User: The target is a cytochrome c domain-containing protein from Acidobacteriota.

Target sequence: MSIPRLALAVLLCGATLAAQPKKEPPPFGGDYPKYWLDVCARCHGVNGNGRDNAGSPLPDNGFDFTDSRKAGRKKDSDWVRITLEGKEKMPAFKGKLTPEQAQKMVTDIIRPFGARH

Starting nanobody, numbered sequentially along the chain: EVQLVESGGGQVETGGSLRLSCQASGSISSLNLVAWFRQRPGKEREFVATIFIVGNVKTYGSSVKGRFTISRDNAKSTVYLQMNSLKPEDTAVYYCYAFSRSGESWGQGTQVTVSS

Backbone model:
């Protein structure tokens, strides 16, 4: 029996496992900036502008929170609702964040991106 | 991997001020952000302040906004937390945190104690 053909079968099984996309957000660990960085920034960018560190648009990029005109037209409650319920490519975070935790994410992390300081 | 060393903790009376320092082993200009967290007695660790390096955006936890100021000195590779109008509920171990493309780093923590 050829040993190389058994190795190929093992590699194909590994590749199949790697193809499964993640759709559900992870549970909140208590650290708002860390959760932003590990979870939200994949689409929103570390700086809340929908771009990576090189300035290129992220895949599935979200709302640009640094655009003060657009951000100023949204209430905090609008963003809390979208965070909990999801919208389009934005997954729902209910069950992972409480309403109070979503509110703190909005007020302490997200809103400041669009405020001039 | 960036290493962080906090300093400036200590005891102070209510209404007093302290300045915490976080010195990074490398240039802070290469980081994505530097933040301060704290763990109050019997509580979970909580966010205090963040500086997002590229945009120079500063964010604060609602309990400290208006009293605490985060800042940086790139030449000294240091991030500061100026804590004014301190209250007994600010008593905690304060941790420096940094994030970059190479991962995250935490300092060992510095104790701040605010007496009545």
């Amino acid at each position: 029996m050829s040993i190389p053909r058994l190795a190929l079968a093992v590699l194909l099984c590994g590749a199949t496992l790697a193809a499964q996309p993640k759709k559900e957000p992870p549970p909140f660990g208590g650290d708002y900036p860390k959760y932003w960085l590990d979870v939200c920034a994949r689409c929103h960018g570390v700086n809340g502008n929908g771009r990576d560190n090189a300035g290129s648009p992220l895949p599935d990029n979200g709302f640009d929170f640094t655009d003060s005109r657009k951000a100023g037209r949204k209430k905090d409650s609008d963003w809390v609702r979208i965070t909990l319920e999801g919208k389009e490519k934005m997954p729902a975070f209910k069950g992972k964040l409480t309403p109070e935790q979503a509110q703190k994410m909005v007020t302490d992390i997200i809103r400041p991106f669009g405020a001039r300081h | 991997e960036v290493q962080l060393v906090e300093s400036g903790g200590g005891q102070v009376e209510t209404g007093g001020s302290l300045r915490l320092s976080c010195q990074a082993s490398g240039s802070i200009s290469s980081l994505n952000l530097v933040a301060w967290f704290r763990q109050r007695p019997g509580k979970e660790r909580e966010f205090v302040a963040t500086i997002f390096i590229v945009g120079n955006v500063k964010t604060y936890g609602s309990s400290v906004k208006g009293r605490f100021t985060i800042s940086r000195d790139n030449a000294k590779s240091t991030v500061y937390l100026q804590m004014n109008s301190l209250k007994p509920e600010d008593t905690a171990v304060y941790y420096c945190y940094a994030f970059s493309r190479s991962g995250e780093s935490w300092g060992q923590g510095t104790q701040v104690t605010v007496s009545s």

Model: All structures and binding changes here are computed predictions, and none is confirmed by measurement.

User: The starting nanobody has no reliable pose, so its CDR1 Leu33 and CDR2 Gly55 have no assigned contacts. If the Leu33→Met + Gly55→Phe variant were built, would it be predicted to bind better?

Model: Most likely, yes, and it becomes the template, the design that subsequent mutations build on. A pose emerges, with Met33 against the target's Leu37 and Phe55 against its Asn47, Asn49 and Thr66. A flexible methionine and an added ring plausibly help seat the loops, though their effects can't be separated.

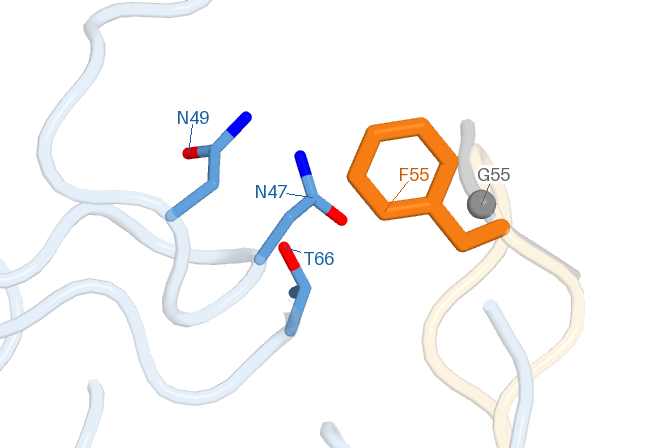
Gly55→Phe beside target Asn47, Asn49 and Thr66, with the old side chain gray, the new one orange and target residues blue. Only one of the repeated predictions is pictured each time, with dashes for its possible hydrogen bonds; a bond that most other predictions lack is treated as absent in the text.

User: CDR1's Asn32 hydrogen-bonds to target Asn53. True or false: Asn32→Tyr would outperform the template.

Model: False, it is predicted to underperform, and the pose becomes uncertain. Tyrosine is probably too long to reproduce the small amide's hydrogen bond.

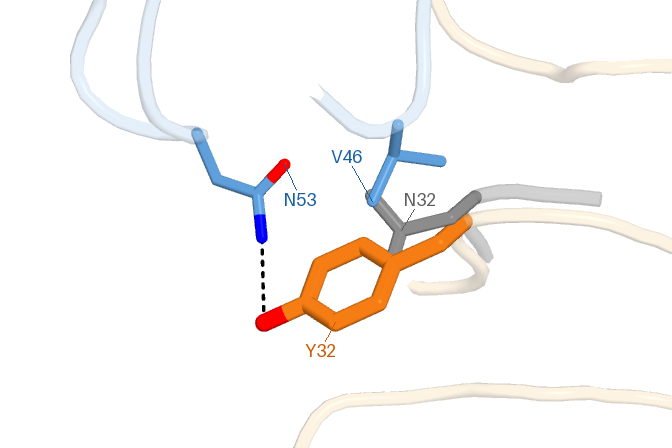
Asn32→Tyr with target Val46 and Asn53.

User: CDR2's Phe52 rests against target Trp36, Val46 and Phe113, and CDR3's Tyr97 against target Lys34 and Leu37. Does Phe52→Leu + Tyr97→Gln damage the interface?

Model: Yes, predicted binding suffers badly, and no dependable pose remains. Both mutations remove an aromatic ring, so lost packing surface is a reasonable explanation, whichever matters more.

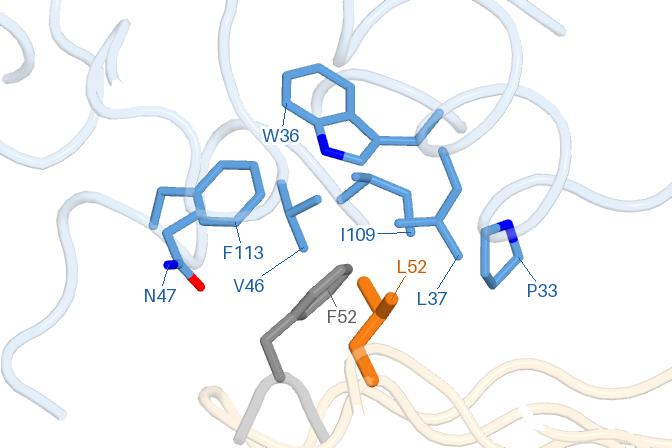
Phe52→Leu with target residues including Trp36, Val46 and Phe113.

User: CDR2's Val54 touches target Asn47, and CDR3's Phe99 touches target Leu37. Is Val54→Arg + Phe99→Tyr expected to bind less well than the template?

Model: No, it is predicted to bind better and becomes the template. Arg54 hydrogen-bonds to the backbone of target Asn53, while Tyr99 stays on Leu37. The binder's Phe47 gains contact with target Tyr32, and its Phe55 leaves Asn49 and Thr66. Arginine's long reach may suit this polar target loop, but either mutation could contribute.

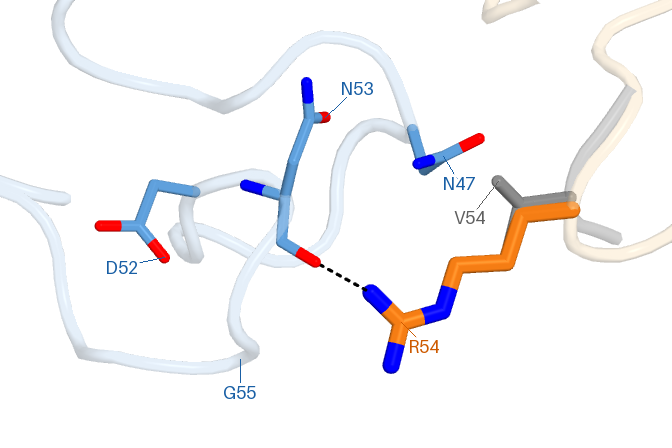
Val54→Arg with target Asn47, Asp52 and Asn53.

User: CDR2's Thr59 hydrogen-bonds to the backbone of target Asp108 and touches Pro112, while CDR3's Arg101 grazes target Asn53. Would Thr59→Val + Arg101→Glu beat the template?

Model: Probably not; it is expected to fall far short, with no clear pose. Valine keeps threonine's branched bulk without its hydrogen-bonding hydroxyl, and glutamate reverses a charge near a loop carrying target Asp52. Either might be responsible.

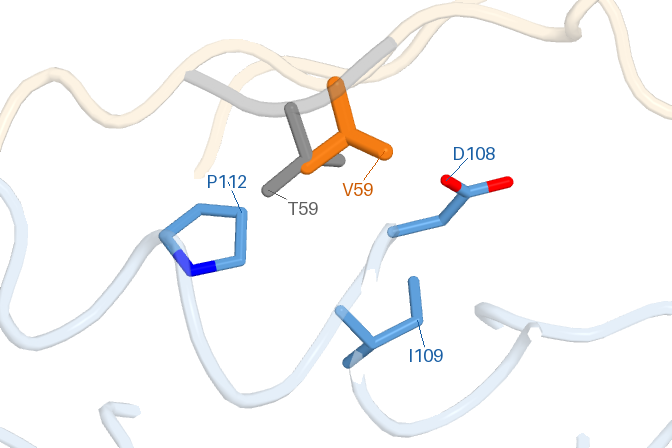
Thr59→Val with target Asp108, Ile109 and Pro112.

User: The template's Tyr99 lies against target Leu37. True or false: Tyr99→Asn would improve predicted binding.

Model: True, according to the prediction, and this is the new template. Asn99 still touches Leu37. The binder's Asn32 picks up target Val46, while its Tyr97 loses Leu37. A ring appears unnecessary here, and a smaller side chain may let the loops settle differently, though the contacts don't fully explain the gain.

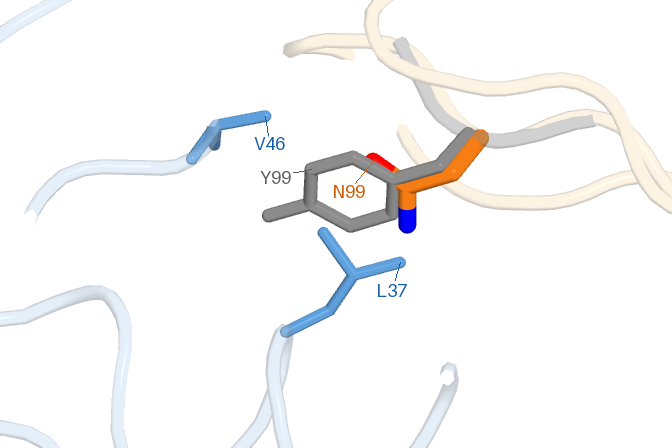
Tyr99→Asn with target Leu37 and Val46.

User: CDR2's Thr50 brushes target Pro33, and Thr59 sits against target Asp108 and Pro112, keeping its hydrogen bond. Does Thr50→Ser + Thr59→Val harm the interface?

Model: Yes, predicted binding drops sharply and the pose is unresolved. Val59 is again part of a large loss, which suggests that its branched, nonpolar shape fits poorly beside the target backbone. Ser50, lacking threonine's methyl, could share the blame.

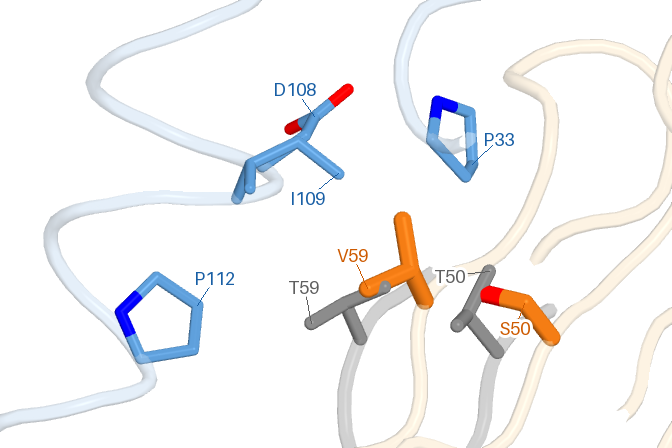
Thr50→Ser + Thr59→Val with target Pro33, Asp108 and Pro112.

User: CDR2's Asn56 has no lasting target contact, whereas Thr59 engages target Asp108 and Pro112. Is Asn56→Asp + Thr59→Ser expected to bind less well?

Model: No, about as well in the prediction, so the template stays. Asp56 also makes no consistent contact, which may explain why its charge is tolerated. Ser59 keeps the backbone hydrogen bond but gives up the packing, and the binder's Phe47 loses target Ile109.

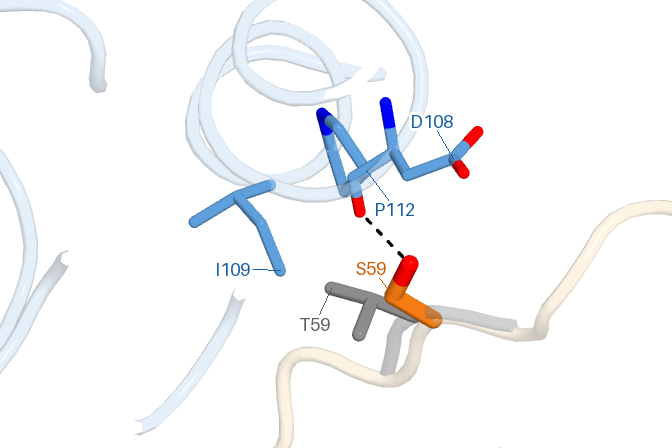
Thr59→Ser with target Asp108, Ile109 and Pro112.

User: Would Thr59→Ser alone, at that same Asp108 and Pro112 contact, beat the template?

Model: Probably not; they are expected to be even, and Thr59 stays. Serine again holds the hydrogen bond without the packing, so threonine's methyl seems to add little.

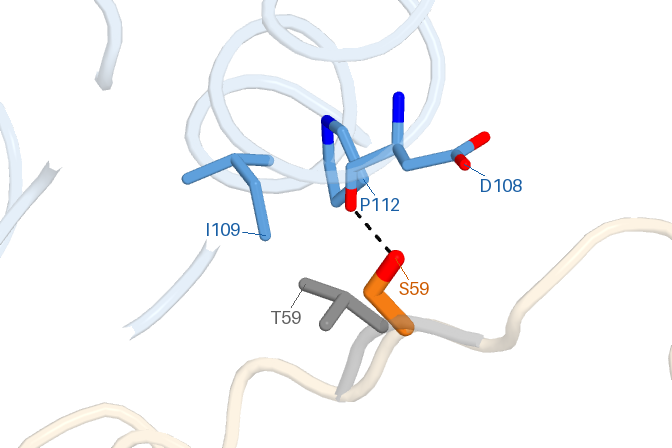
Thr59→Ser beside target Asp108, Ile109 and Pro112.

User: Phe52 nestles among target Trp36, Val46 and Phe113, and Thr59 meets target Asp108 and Pro112. True or false: Phe52→Leu + Thr59→Tyr would outperform the template.

Model: False, it is predicted to do far worse, without a trustworthy pose. Leucine may underfill the hydrophobic patch, while tyrosine may crowd the target helix.

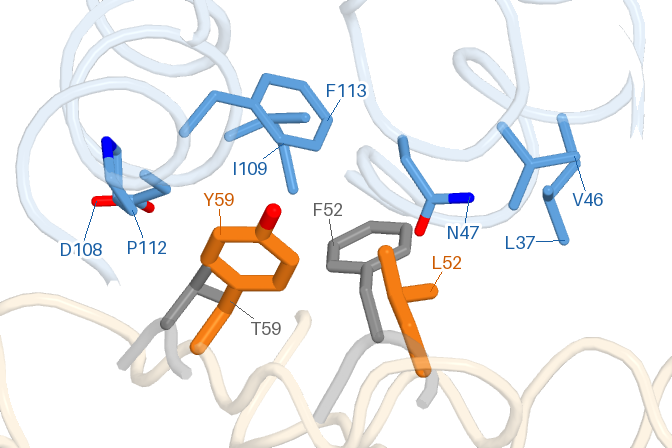
Phe52→Leu + Thr59→Tyr with target residues including Val46, Asp108, Pro112 and Phe113.

User: The binder's Met33 lies across target Pro33 and Leu37. Does Met33→Trp damage the interface?

Model: Yes, modelled binding suffers greatly, and the nanobody can't be placed with confidence. As this mutation comes alone, the lesson is clearer: a slim, flexible chain seems to fit against this helix where a broad, rigid indole does not.

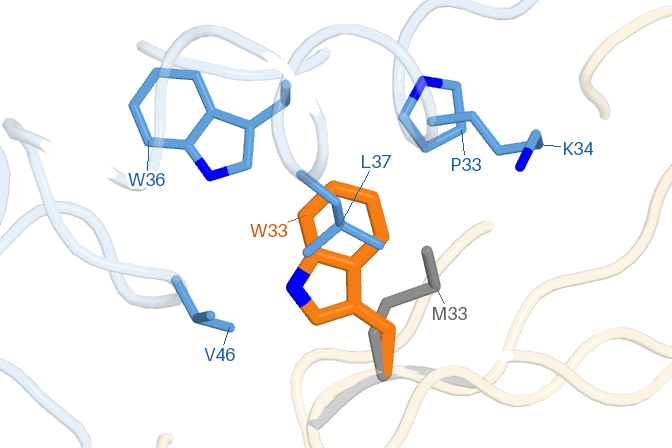
Met33→Trp overlaid on the template's pose, with target residues including Pro33 and Leu37.

User: Thr59 contacts target Asp108 and Pro112, and Tyr97 now leans on target Lys34. Is Thr59→His + Tyr97→Gln predicted to bind less well?

Model: Yes, much less well by prediction, with no settled pose. Histidine may be too large for position 59, and glutamine lacks a flat face for the lysine's hydrocarbon stem.

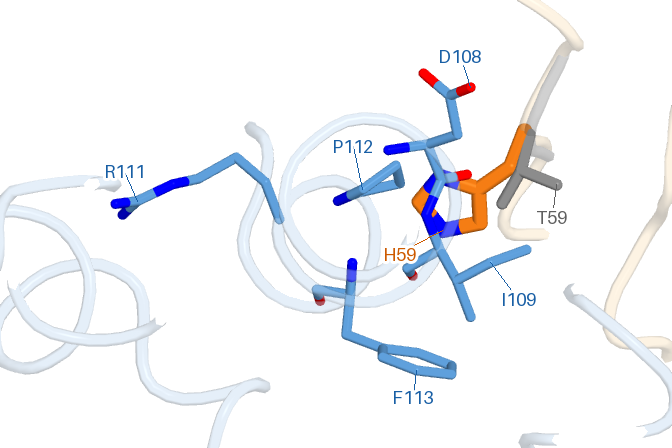
Thr59→His overlaid on the template's pose, with target residues including Asp108 and Pro112.

User: Asn32 touches target Val46 and hydrogen-bonds to Asn53, while Thr50 skims target Pro33. Would Asn32→Thr + Thr50→Met beat the template?

Model: Probably not; a large loss is predicted, and the pose is in doubt. Threonine, like tyrosine earlier, may be unable to place a polar group where asparagine does. Methionine could also be too long for the space beside Pro33.

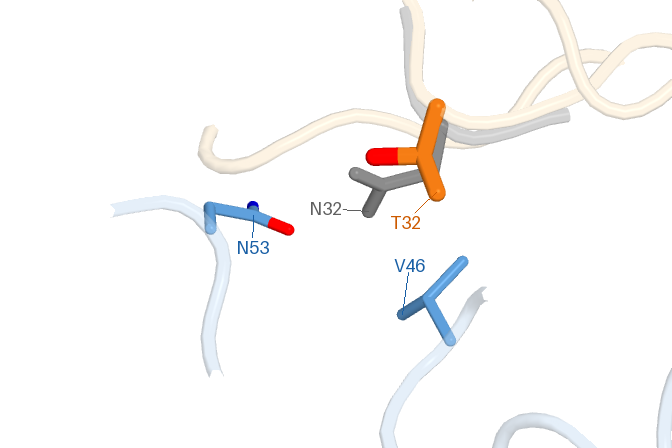
Asn32→Thr overlaid on the template's pose, with target Val46 and Asn53.

User: CDR1's Leu31 has no persistent target contact, and Thr59 has its packing and hydrogen bond at target Asp108, plus contact with Pro112. True or false: Leu31→Phe + Thr59→Gly would outperform the template.

Model: True, it is predicted to bind better and takes over as template. Phe31 makes no consistent contact, and Gly59 only grazes Asp108 and Pro112, so the hydrogen bond is evidently dispensable. The binder's Phe52 now reaches target Ile109. Removing bulk may let CDR2 sit closer, although an indirect effect of Phe31 is also possible.

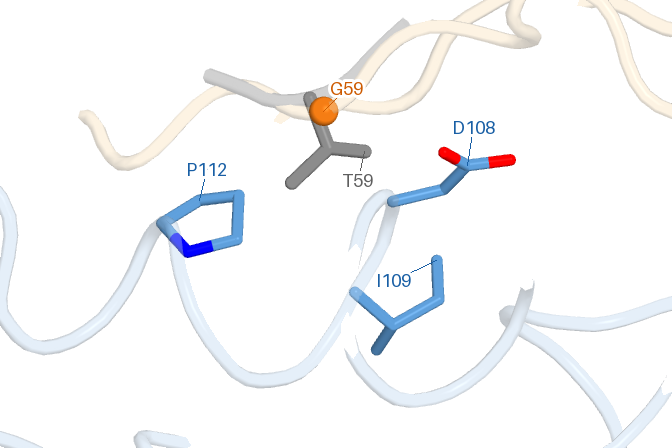
Thr59→Gly with target Asp108, Ile109 and Pro112.

User: Thr50 now rests on target Pro33, and Phe52 on target Trp36, Ile109 and Phe113. Does Thr50→Ile + Phe52→Tyr hurt the interface?

Model: Yes, computed binding weakens greatly, and no convincing pose is found. Tyrosine may bury a hydroxyl among hydrophobic residues, and isoleucine may crowd the proline.

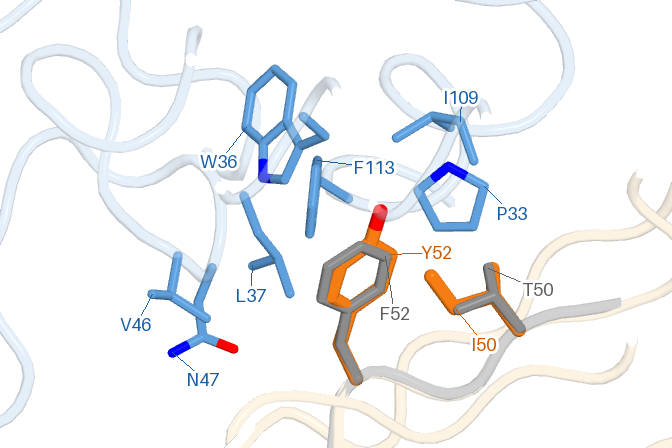
Thr50→Ile + Phe52→Tyr overlaid on the template's pose, with target residues including Pro33, Trp36, Ile109 and Phe113.

User: In CDR3, Tyr97 lies against target Lys34, and Glu104 forms a salt bridge with it. Is Tyr97→Trp + Glu104→Tyr predicted to bind less well?

Model: Yes, it is expected to bind far less well, with no reliable pose. Tyrosine cannot replace the negative charge, and tryptophan enlarges the neighbouring ring, so both ways of holding the lysine may be disturbed.

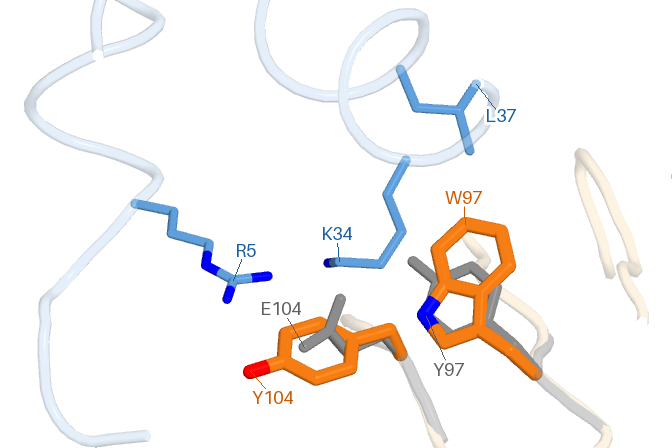
Tyr97→Trp + Glu104→Tyr overlaid on the template's pose, with target Arg5, Lys34 and Leu37.

User: Phe55 sits against target Asn47, and Arg101 lightly touches target Asn53. Would Phe55→Lys + Arg101→Gln beat the template?

Model: Probably not; it falls far short in the prediction. Lys55 and Gln101 keep those same contacts, but the binder's Arg54 loses its hydrogen bond to the Asn53 backbone. A positive charge next to Arg54 might unsettle it, though the contacts explain so large a drop only partly.

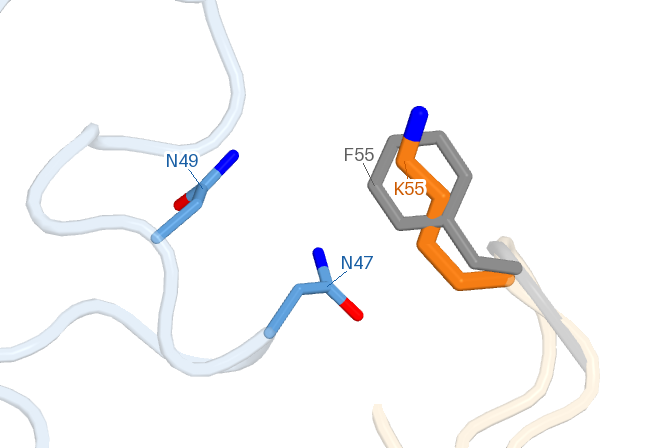
Phe55→Lys with target Asn47 and Asn49.

User: Arg54 hydrogen-bonds to the backbone of target Asn53, and Tyr97 contacts target Lys34. True or false: Arg54→Lys + Tyr97→Asp would outperform the template.

Model: False, predicted binding is far worse and the pose is undefined. Lysine keeps the charge but lacks arginine's reach and spread of hydrogen-bond donors. Aspartate could attract Lys34 but sacrifices the ring's packing. Either may account for the loss.

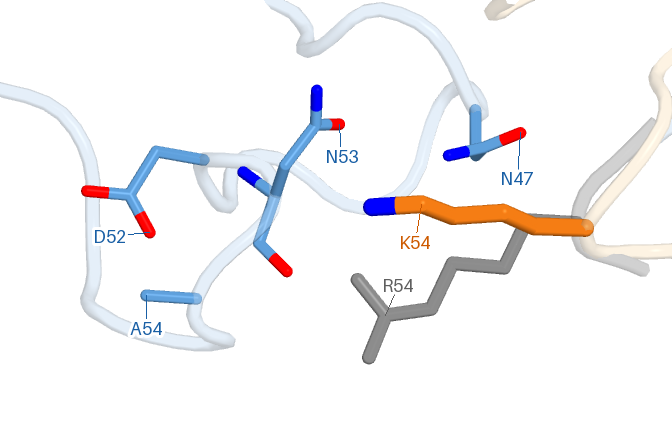
Arg54→Lys overlaid on the template's pose, with target Asn47, Asp52, Asn53 and Ala54.

User: Which design is best overall?

Model: The one carrying Leu31→Phe + Leu33→Met + Val54→Arg + Gly55→Phe + Thr59→Gly + Phe99→Asn. It has a confidently modelled interface and is predicted to bind far better than the starting nanobody.

Final sequence: EVQLVESGGGQVETGGSLRLSCQASGSISSFNMVAWFRQRPGKEREFVATIFIRFNVKGYGSSVKGRFTISRDNAKSTVYLQMNSLKPEDTAVYYCYANSRSGESWGQGTQVTVSS

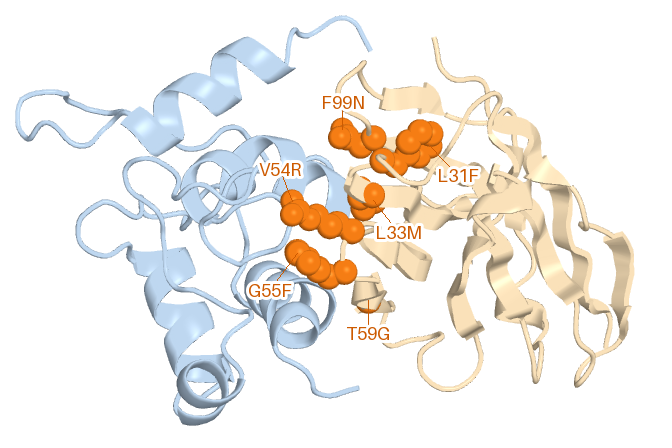
The final complex, with the target pale blue, the binder pale orange and side chains that differ from the start as orange spheres.

User: What does this target want from a binder?

Model: The predictions favor snug hydrophobic packing on its helices. The binder's Met33 covers target Pro33 and Leu37, its Phe52 meets Trp36, Ile109 and Phe113, and its Val57 meets Pro112 and Phe113. Framework Phe37 and Phe47 add aromatic contacts around target Pro33.

Polar partners complete the modelled interface. The binder's Asn32 and Arg54 hydrogen-bond to target Asn53, with Phe55 nearby on Asn47. Its Tyr97 and Glu104 hold target Lys34, and framework Arg45 pairs with target Asp31.

The predictions also favor small side chains in places: asparagine at binder position 99, and glycine, serine or threonine at 59. They argue against tryptophan at 33 and tyrosine at 32. Less certainly, since these mutations come in pairs, they disfavor valine or rings at 59, lysine at 54 or 55, and replacing Thr50, Phe52, Tyr97, Arg101 or Glu104.